User: What surface does this minibinder cover on its target, a lipoyl-binding domain-containing protein from Alphaproteobacteria?

Target: MTDVRVPTLGESVTEATVATWFKQPGDSINIDEMLCELETDKVTVEVPSPVAGIMGEIIAQEGTVVSMDALLTTIGEGTTKNQMMKQKTRLKRKMKLELFHVQK

Starting binder: SNEEKKRRALELLRRIERILEEMIRRGYLVEDSANLLKKVRRFRKFAEKGNPNVPDQLEWLKRIVRRVMEEQGREIPFLQEIIRIIEEILRVLQ

Predicted starting complex, target first:
Amino acid sequence: MTDVRVPTLGESVTEATVATWFKQPGDSINIDEMLCELETDKVTVEVPSPVAGIMGEIIAQEGTVVSMDALLTTIGEGTTKNQMMKQKTRLKRKMKLELFHVQK
Amino acid sequence: SNEEKKRRALELLRRIERILEEMIRRGYLVEDSANLLKKVRRFRKFAEKGNPNVPDQLEWLKRIVRRVMEEQGREIPFLQEIIRIIEEILRVLQ
Repeated sequence: MTDVRVPTLGESVTEATVATWFKQPGDSINIDEMLCELETDKVTVEVPSPVAGIMGEIIAQEGTVVSMDALLTTIGEGTTKNQMMKQKTRLKRKMKLELFHVQK
Repeated sequence: SNEEKKRRALELLRRIERILEEMIRRGYLVEDSANLLKKVRRFRKFAEKGNPNVPDQLEWLKRIVRRVMEEQGREIPFLQEIIRIIEEILRVLQ
């Protein structure tokens, strides 16, 4: 499990806000994949993942004011959202096919 | 009611947007005004969604506006009015 923290924000910048999360808990993450966008007084800063893995819970939600080194999320092991979505979609498709055959 | 507070906050955020749009139209602090306008538009979207962080966002915005005035070395009536409106929104959202 690896902590993902607010990076250095630039000269004389001490705080930012979490503008947008591009990924959600359970997403499969590649190294250097952009996880979120932080907004400072004048510019935006994208936060890449330092490792590959499964995204954990979001600690700093959109709109949270954060400073350098604040915890944003974690990357580690877990069940992917895609694996959960595939299982859910497969079950829904199976149920729909069964209903279709009955109605014929 | 919370819905009336939200509606009033959104109205006040629109007033801030109009001030910033006027500053841009006049060519006054255009880069700073455009950056602030982008933030206020995002805050309005957060407020529409009921995001609980809007008050903290507004405190942050107030700090930014004050830093802009400090960099200019003088009081700026447009920015002072924006600060007053932010303070009113914070009172509404209490």

Expert: It covers strands and loops where acidic E15, E39, D41 and E62 lie alongside K42 and uncharged T17, A19, G63 and V65. The binder meets them mainly with its second and third helices. All structures and binding effects here are computed, not measured.

User: What do the binder mutations N35Y, R63Y and E71Q do together?

Expert: They are predicted to weaken binding greatly. The variant gives up the charges that paired R63 with target E15 and E71 with target K42, while N35 only grazed the target. Losing those salt bridges may be responsible, but there is no reliable model of the new complex.

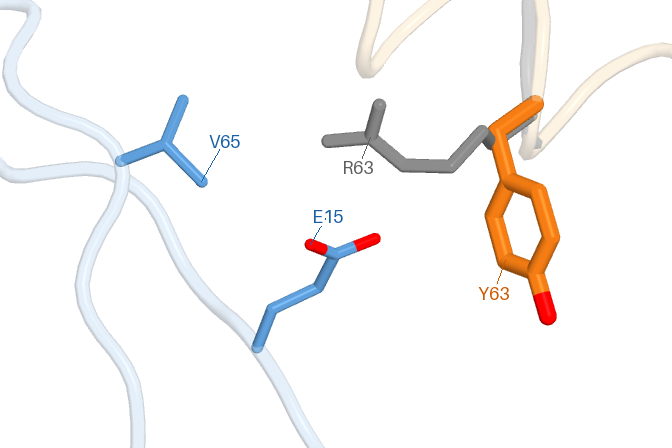
R63Y is overlaid on the earlier pose near target E15 and V65, with the old side chain gray, the new one orange and target residues blue. In every panel, a dashed line is a polar contact in that particular model; some don't hold up in repeat predictions, and the text doesn't count them.

User: What about I64V?

Expert: This mutation is predicted to strengthen binding greatly, and the variant becomes the baseline, the design that further changes build on. Both side chains rest against target D41 from helix 3, and binder N35 gains a hydrogen bond to the target's K42 backbone. The smaller valine may let that loop settle closer.

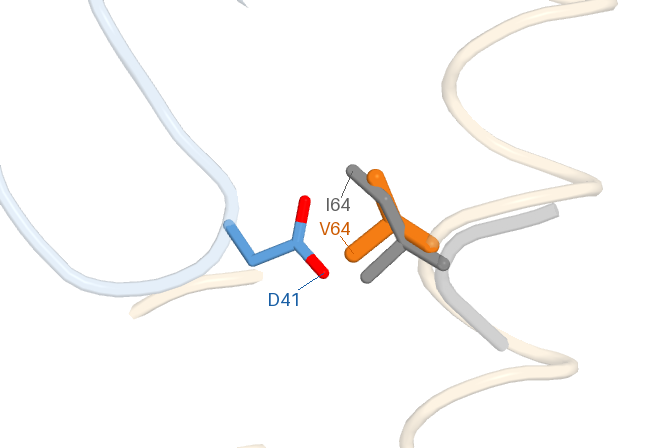
I64V is shown beside target D41.

User: How do D32R, K38R and Q57N fare?

Expert: The combination is predicted to weaken binding. R38 gains a salt bridge to target E39, but R32 puts a positive charge beside target K42, formerly paired with D32. N57 keeps the hydrogen bond to the target's G63 backbone while losing contact with T17. No mutation can be blamed individually.

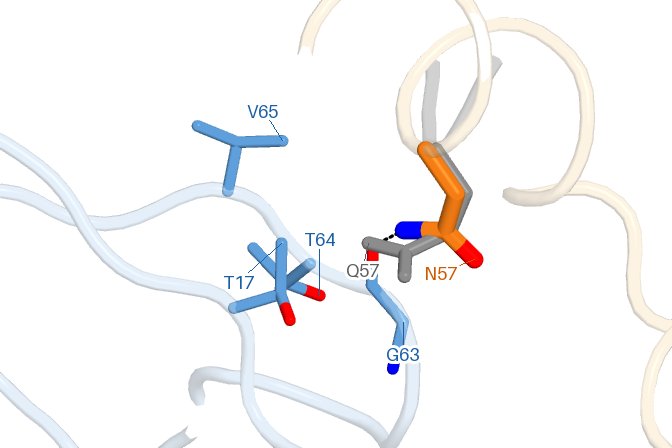
Q57N appears with target T17, G63, T64 and V65.

User: And Q57T alone?

Expert: Predicted binding is essentially unchanged, so the baseline stays. Threonine keeps the hydrogen bond to the target's G63 backbone but loses glutamine's packing against T17 and G63. A new hydrogen bond from binder N53 to target T64 may compensate.

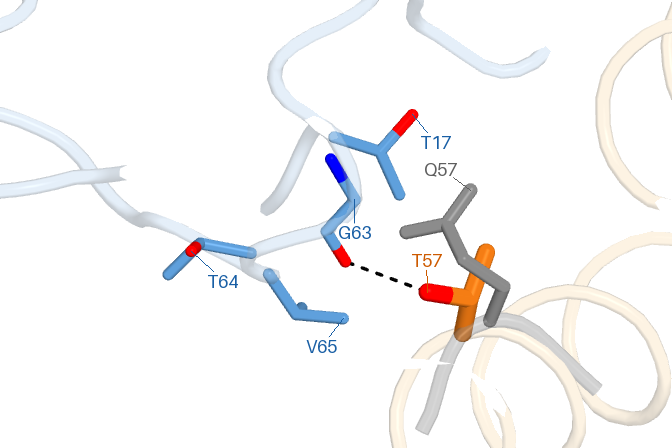
Q57T is drawn with target T17, G63, T64 and V65.

User: What happens with D32E, N35E and E71W?

Expert: Binding is predicted to weaken sharply. All three original residues engaged target K42, D32 and E71 through salt bridges and N35 through packing and a backbone hydrogen bond. Tryptophan cannot replace an ion pair, but the variant's placement is too uncertain to show what survives.

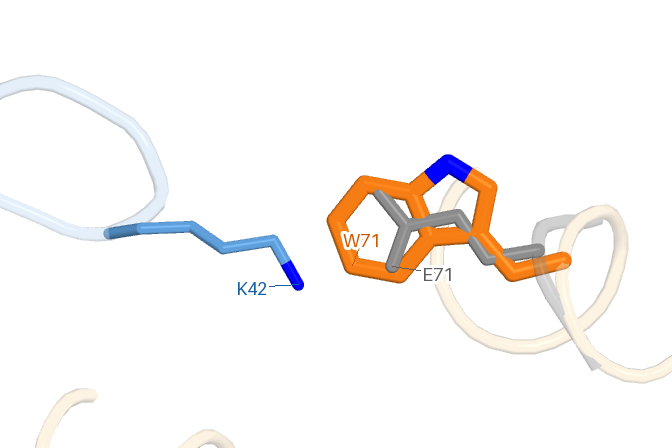
E71W is overlaid on the earlier pose beside target K42.

User: What does V64K do?

Expert: It is predicted to weaken binding greatly. Valine lay against target D41, and although lysine could in principle pair with that acid, no dependable bound arrangement emerges. Given valine's advantage over isoleucine, the space may be too tight for a long side chain.

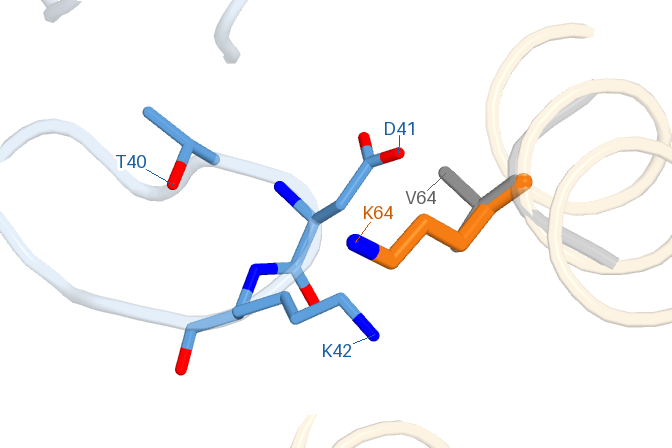
V64K is overlaid on the earlier pose near target T40, D41 and K42.

User: How about K45D, D56Q and Q57T?

Expert: These are predicted to strengthen binding, and all three join the baseline. Where D56 only brushed target V65, Q56 lies against T64 and V65 and hydrogen-bonds to the V65 backbone. T57 keeps the bond to target G63, and position 45 has no lasting contact either way. Binder R42 also gains a hydrogen bond to target T20 and a salt bridge to E37. Glutamine's reach and neutral amide plausibly help, though its effect is not isolated.

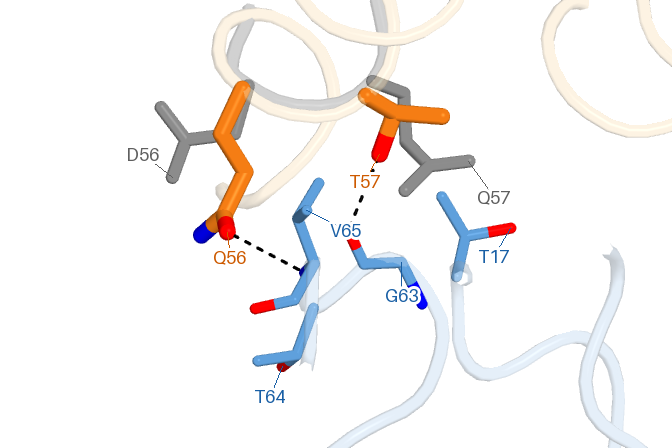
Q57T and D56Q are shown with target T17, G63, T64 and V65.

User: What follows from K38A, Q56E and V64I?

Expert: The variant is predicted to weaken binding substantially. K38 had little contact to lose, and E56 and I64 keep their predecessors' contacts, but binder R42 lets go of target T20 and E37. Restoring isoleucine reverses an earlier gain, and extra negative charge may suit this acidic surface poorly.

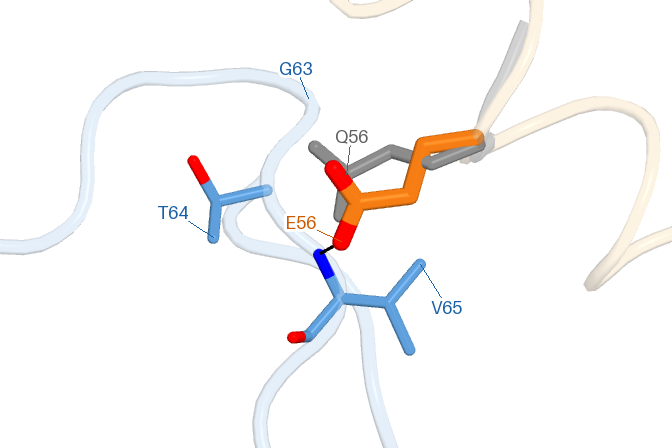
Q56E appears beside target G63, T64 and V65.

User: And D32G, K39Q and R42H?

Expert: Much weaker binding is predicted, with no trustworthy placement of the binder. These helix 2 residues all formed salt bridges: D32 with target K42, K39 with target E39, and R42 with target E37 and E39. Their largely neutral replacements probably cannot sustain that network.

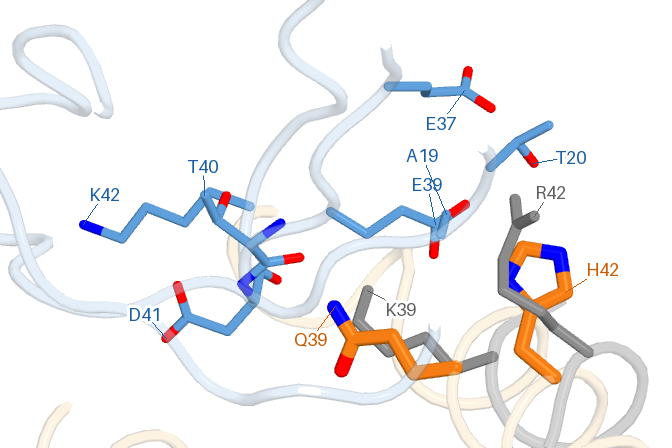
K39Q and R42H are drawn with target residues including E37, E39 and D41.

User: What about N35Q, T57H and R63W?

Expert: Together they are predicted to weaken binding severely. N35 was marginal, but T57 bonded to the target's G63 backbone and R63 paired with target E15. Bulky rings may fit these polar sites badly, although the new contacts cannot be assigned reliably.

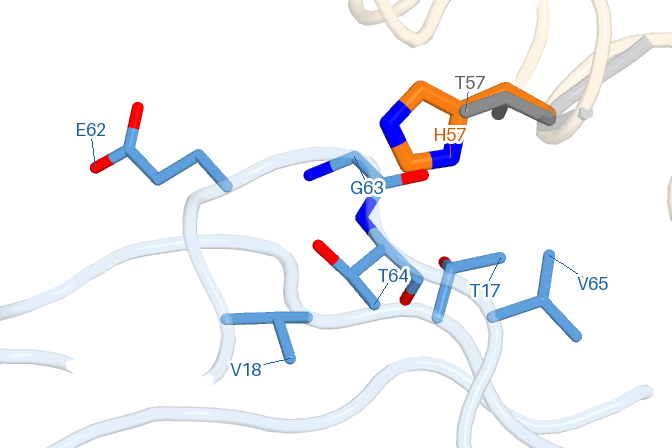
T57H is overlaid on the earlier pose near target T17, G63 and T64.

User: How do N53G, Q56A and R67S compare?

Expert: They are predicted to weaken binding greatly. N53 and Q56 hydrogen-bonded to the target backbone at E62 and V65, and R67 formed a salt bridge with target D41. The replacements along helix 3 keep none of these bonds, presumably because they are too short.

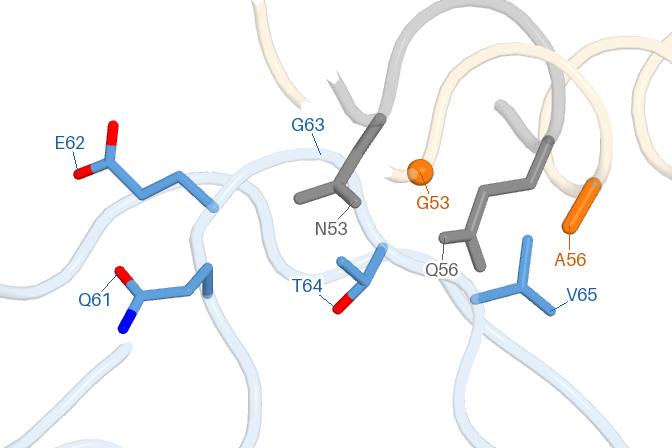
N53G and Q56A are shown along target Q61 to V65.

User: What is the effect of N51L, R63K and R67K?

Expert: A large weakening is predicted. The lysines preserve the salt bridges to target E15 and D41, but L51, in the binder's loop, merely touches target E62 where asparagine bonded to its backbone. Binder N53 loses its bond there too, and R42 loses target T20 and E37. Keeping the charges is apparently not enough.

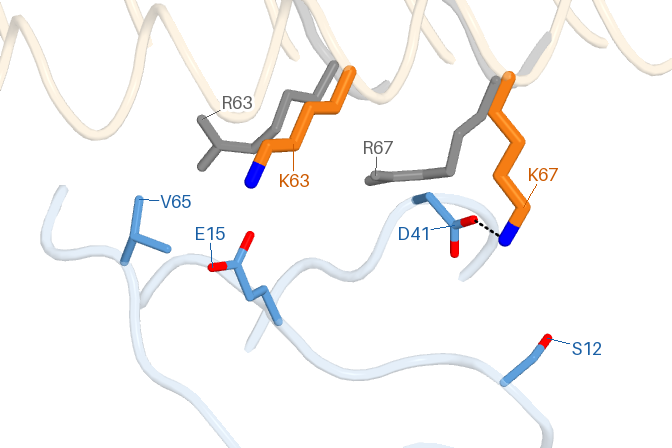
R67K and R63K appear with target S12, E15, D41 and V65.

User: And K39R, N53Y and W60R?

Expert: This set is predicted to weaken binding drastically, leaving no credible model of the complex. W60 spread across target E15, A16, T17, E39, T40 and V65, a footprint arginine probably cannot fill. The hydrogen bonds from K39 and N53 to the target backbone are also at risk.

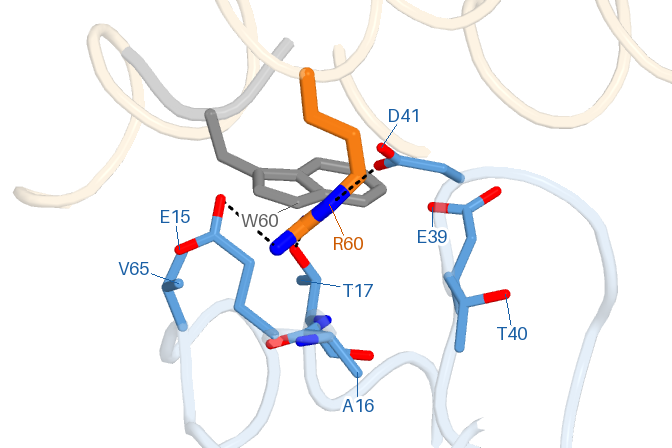
W60R is drawn among target residues including E15, T17, E39 and V65.

User: What does N35E do by itself?

Expert: It leaves predicted binding about the same and is not kept. N35 skimmed target D41 and K42, whereas E35 rests on K42 but approaches the like charge of target E39, so the effects may cancel. Binder R42 loses its bridge to target E37, suggesting that bridge alone is not decisive.

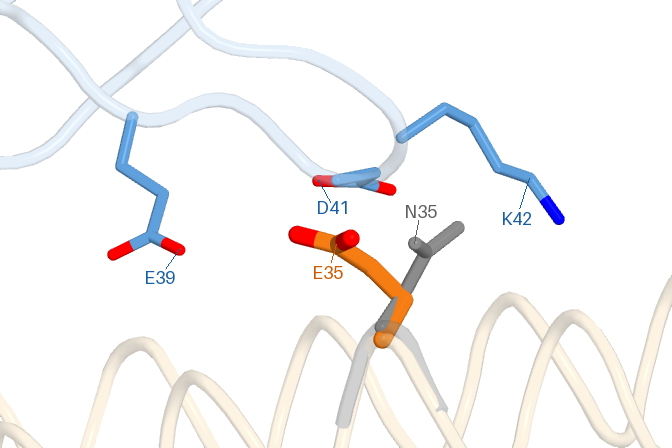
N35E is shown with target E39, D41 and K42.

User: How about K38R, K39G and F46M?

Expert: Binding is predicted to weaken greatly. K39 paired with target E39 and hydrogen-bonded to the T40 and D41 backbone, and glycine does neither. M46 keeps phenylalanine's contact with target A19 and G63 but loses E62. R38's new salt bridge to target E39 seems insufficient compensation.

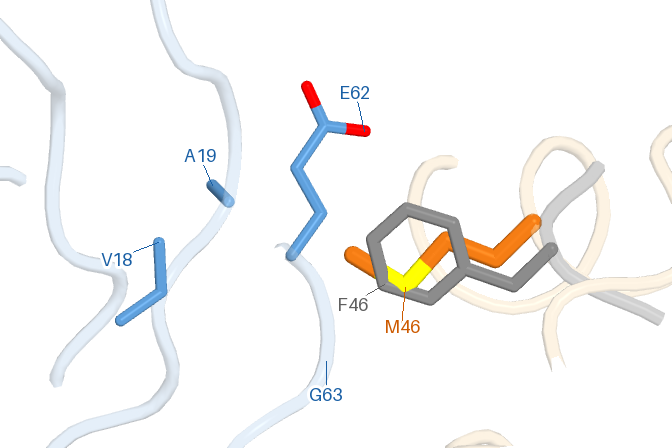
F46M appears with target V18, A19, E62 and G63.

User: What if K39G comes with K38H and E71L?

Expert: That too is predicted to weaken binding greatly. K38 was peripheral, but the variant removes both K39's hold on the target and the E71 charge that paired with target K42. Those losses are a plausible cause, though how it would dock is unclear.

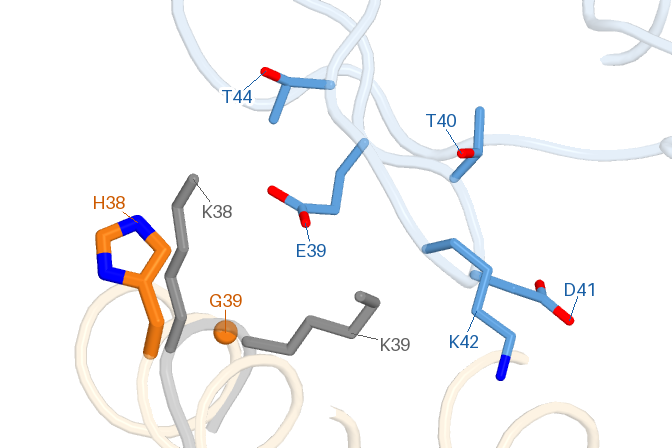
K39G and K38H are overlaid on the earlier pose near target E39, T40 and D41.

User: What comes of D32Y, R42V and E71Y?

Expert: The prediction is a steep loss of binding strength. V42 still touches target A19 but cannot make arginine's polar contacts with T20, E37 and E39. The tyrosines also forfeit the salt bridges to target K42, so the cost may be shared.

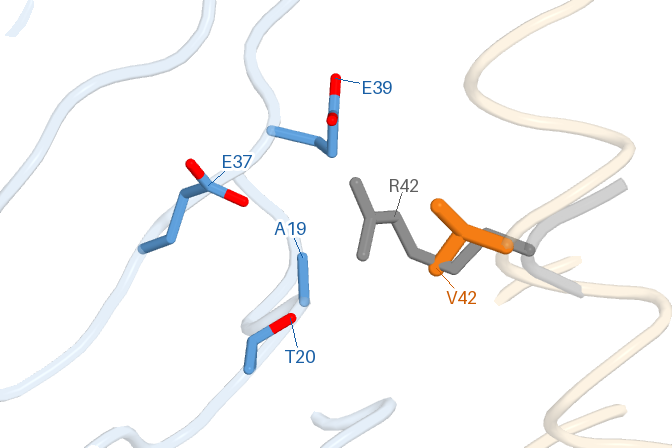
R42V is drawn with target A19, T20, E37 and E39.

User: And K38R, K39T and R67K?

Expert: These are predicted to weaken binding. T39 hydrogen-bonds to target E39, R38 takes over the salt bridge to it, and K67 still pairs with target D41. However, K39's bonds to the target's T40 and D41 backbone vanish, which suggests that its reach matters as well as its charge.

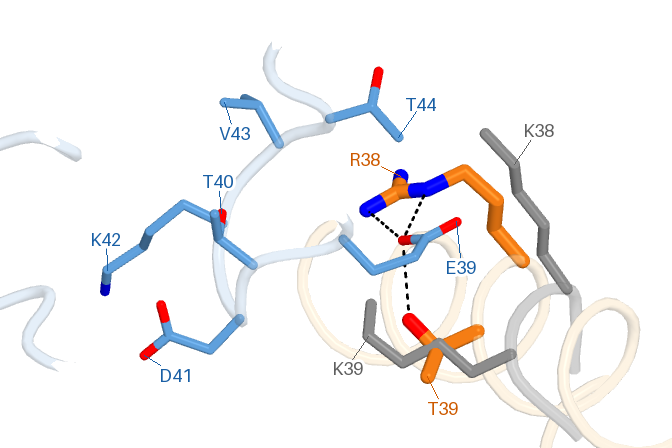
K39T and K38R are shown along target E39 to T44.

User: What about N2M, D32R and F43I?

Expert: This variant is predicted to strengthen binding and becomes the baseline. Position 2, in helix 1, has no stable target contact, and I43 drops phenylalanine's faint touch on target T17. R32 lies against target K42 despite their like charges, and the salt bridges from binder D32 and E71 are gone. The contacts do not explain the gain.

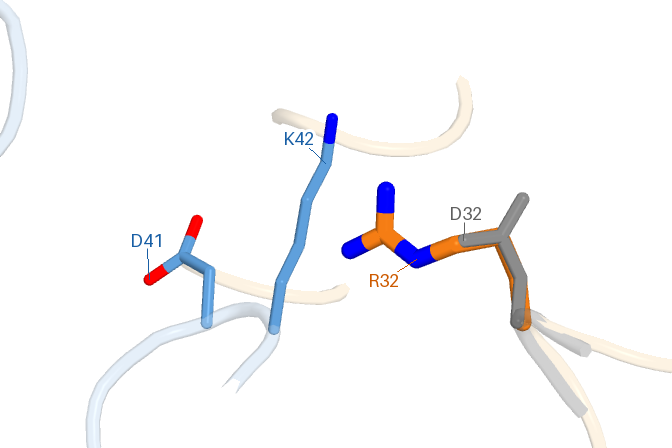
D32R appears beside target D41 and K42.

User: Which design is best overall?

Expert: The one carrying N2M, D32R, F43I, K45D, D56Q, Q57T and I64V. It is predicted to bind far more strongly than the start, with a confidently modelled interface.

Its sequence: SMEEKKRRALELLRRIERILEEMIRRGYLVERSANLLKKVRRIRDFAEKGNPNVPQTLEWLKRVVRRVMEEQGREIPFLQEIIRIIEEILRVLQ

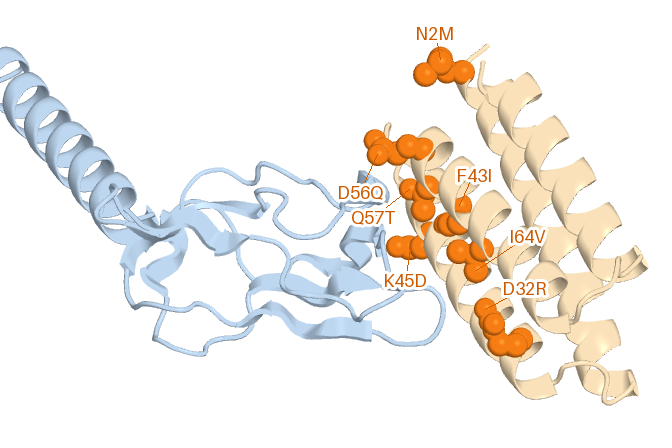
The final complex shows the target in pale blue and the binder in pale orange, with side chains changed from the start as orange spheres.

User: What does this target want from a binder?

Expert: The predictions favor long, positive side chains facing its acids: binder K39 and R42 around target E39 and E37, and R63 and R67 by target E15 and D41. They also favor neutral polar N51, N53, Q56 and T57 bonding to the target backbone between E62 and V65. Aromatic F46 and W60 supply the binder's broad packing, and its compact V64 has the clearest individual support, since most other positions changed only in groups.

They argue against isoleucine or lysine at binder position 64, and against combinations that shorten K39 or R42, replace the interface aromatics F46 or W60, or strip away backbone hydrogen bonds. Salt bridges to target K42 appear dispensable, and a new ion pair nearby should not be expected to make up for losing binder K39.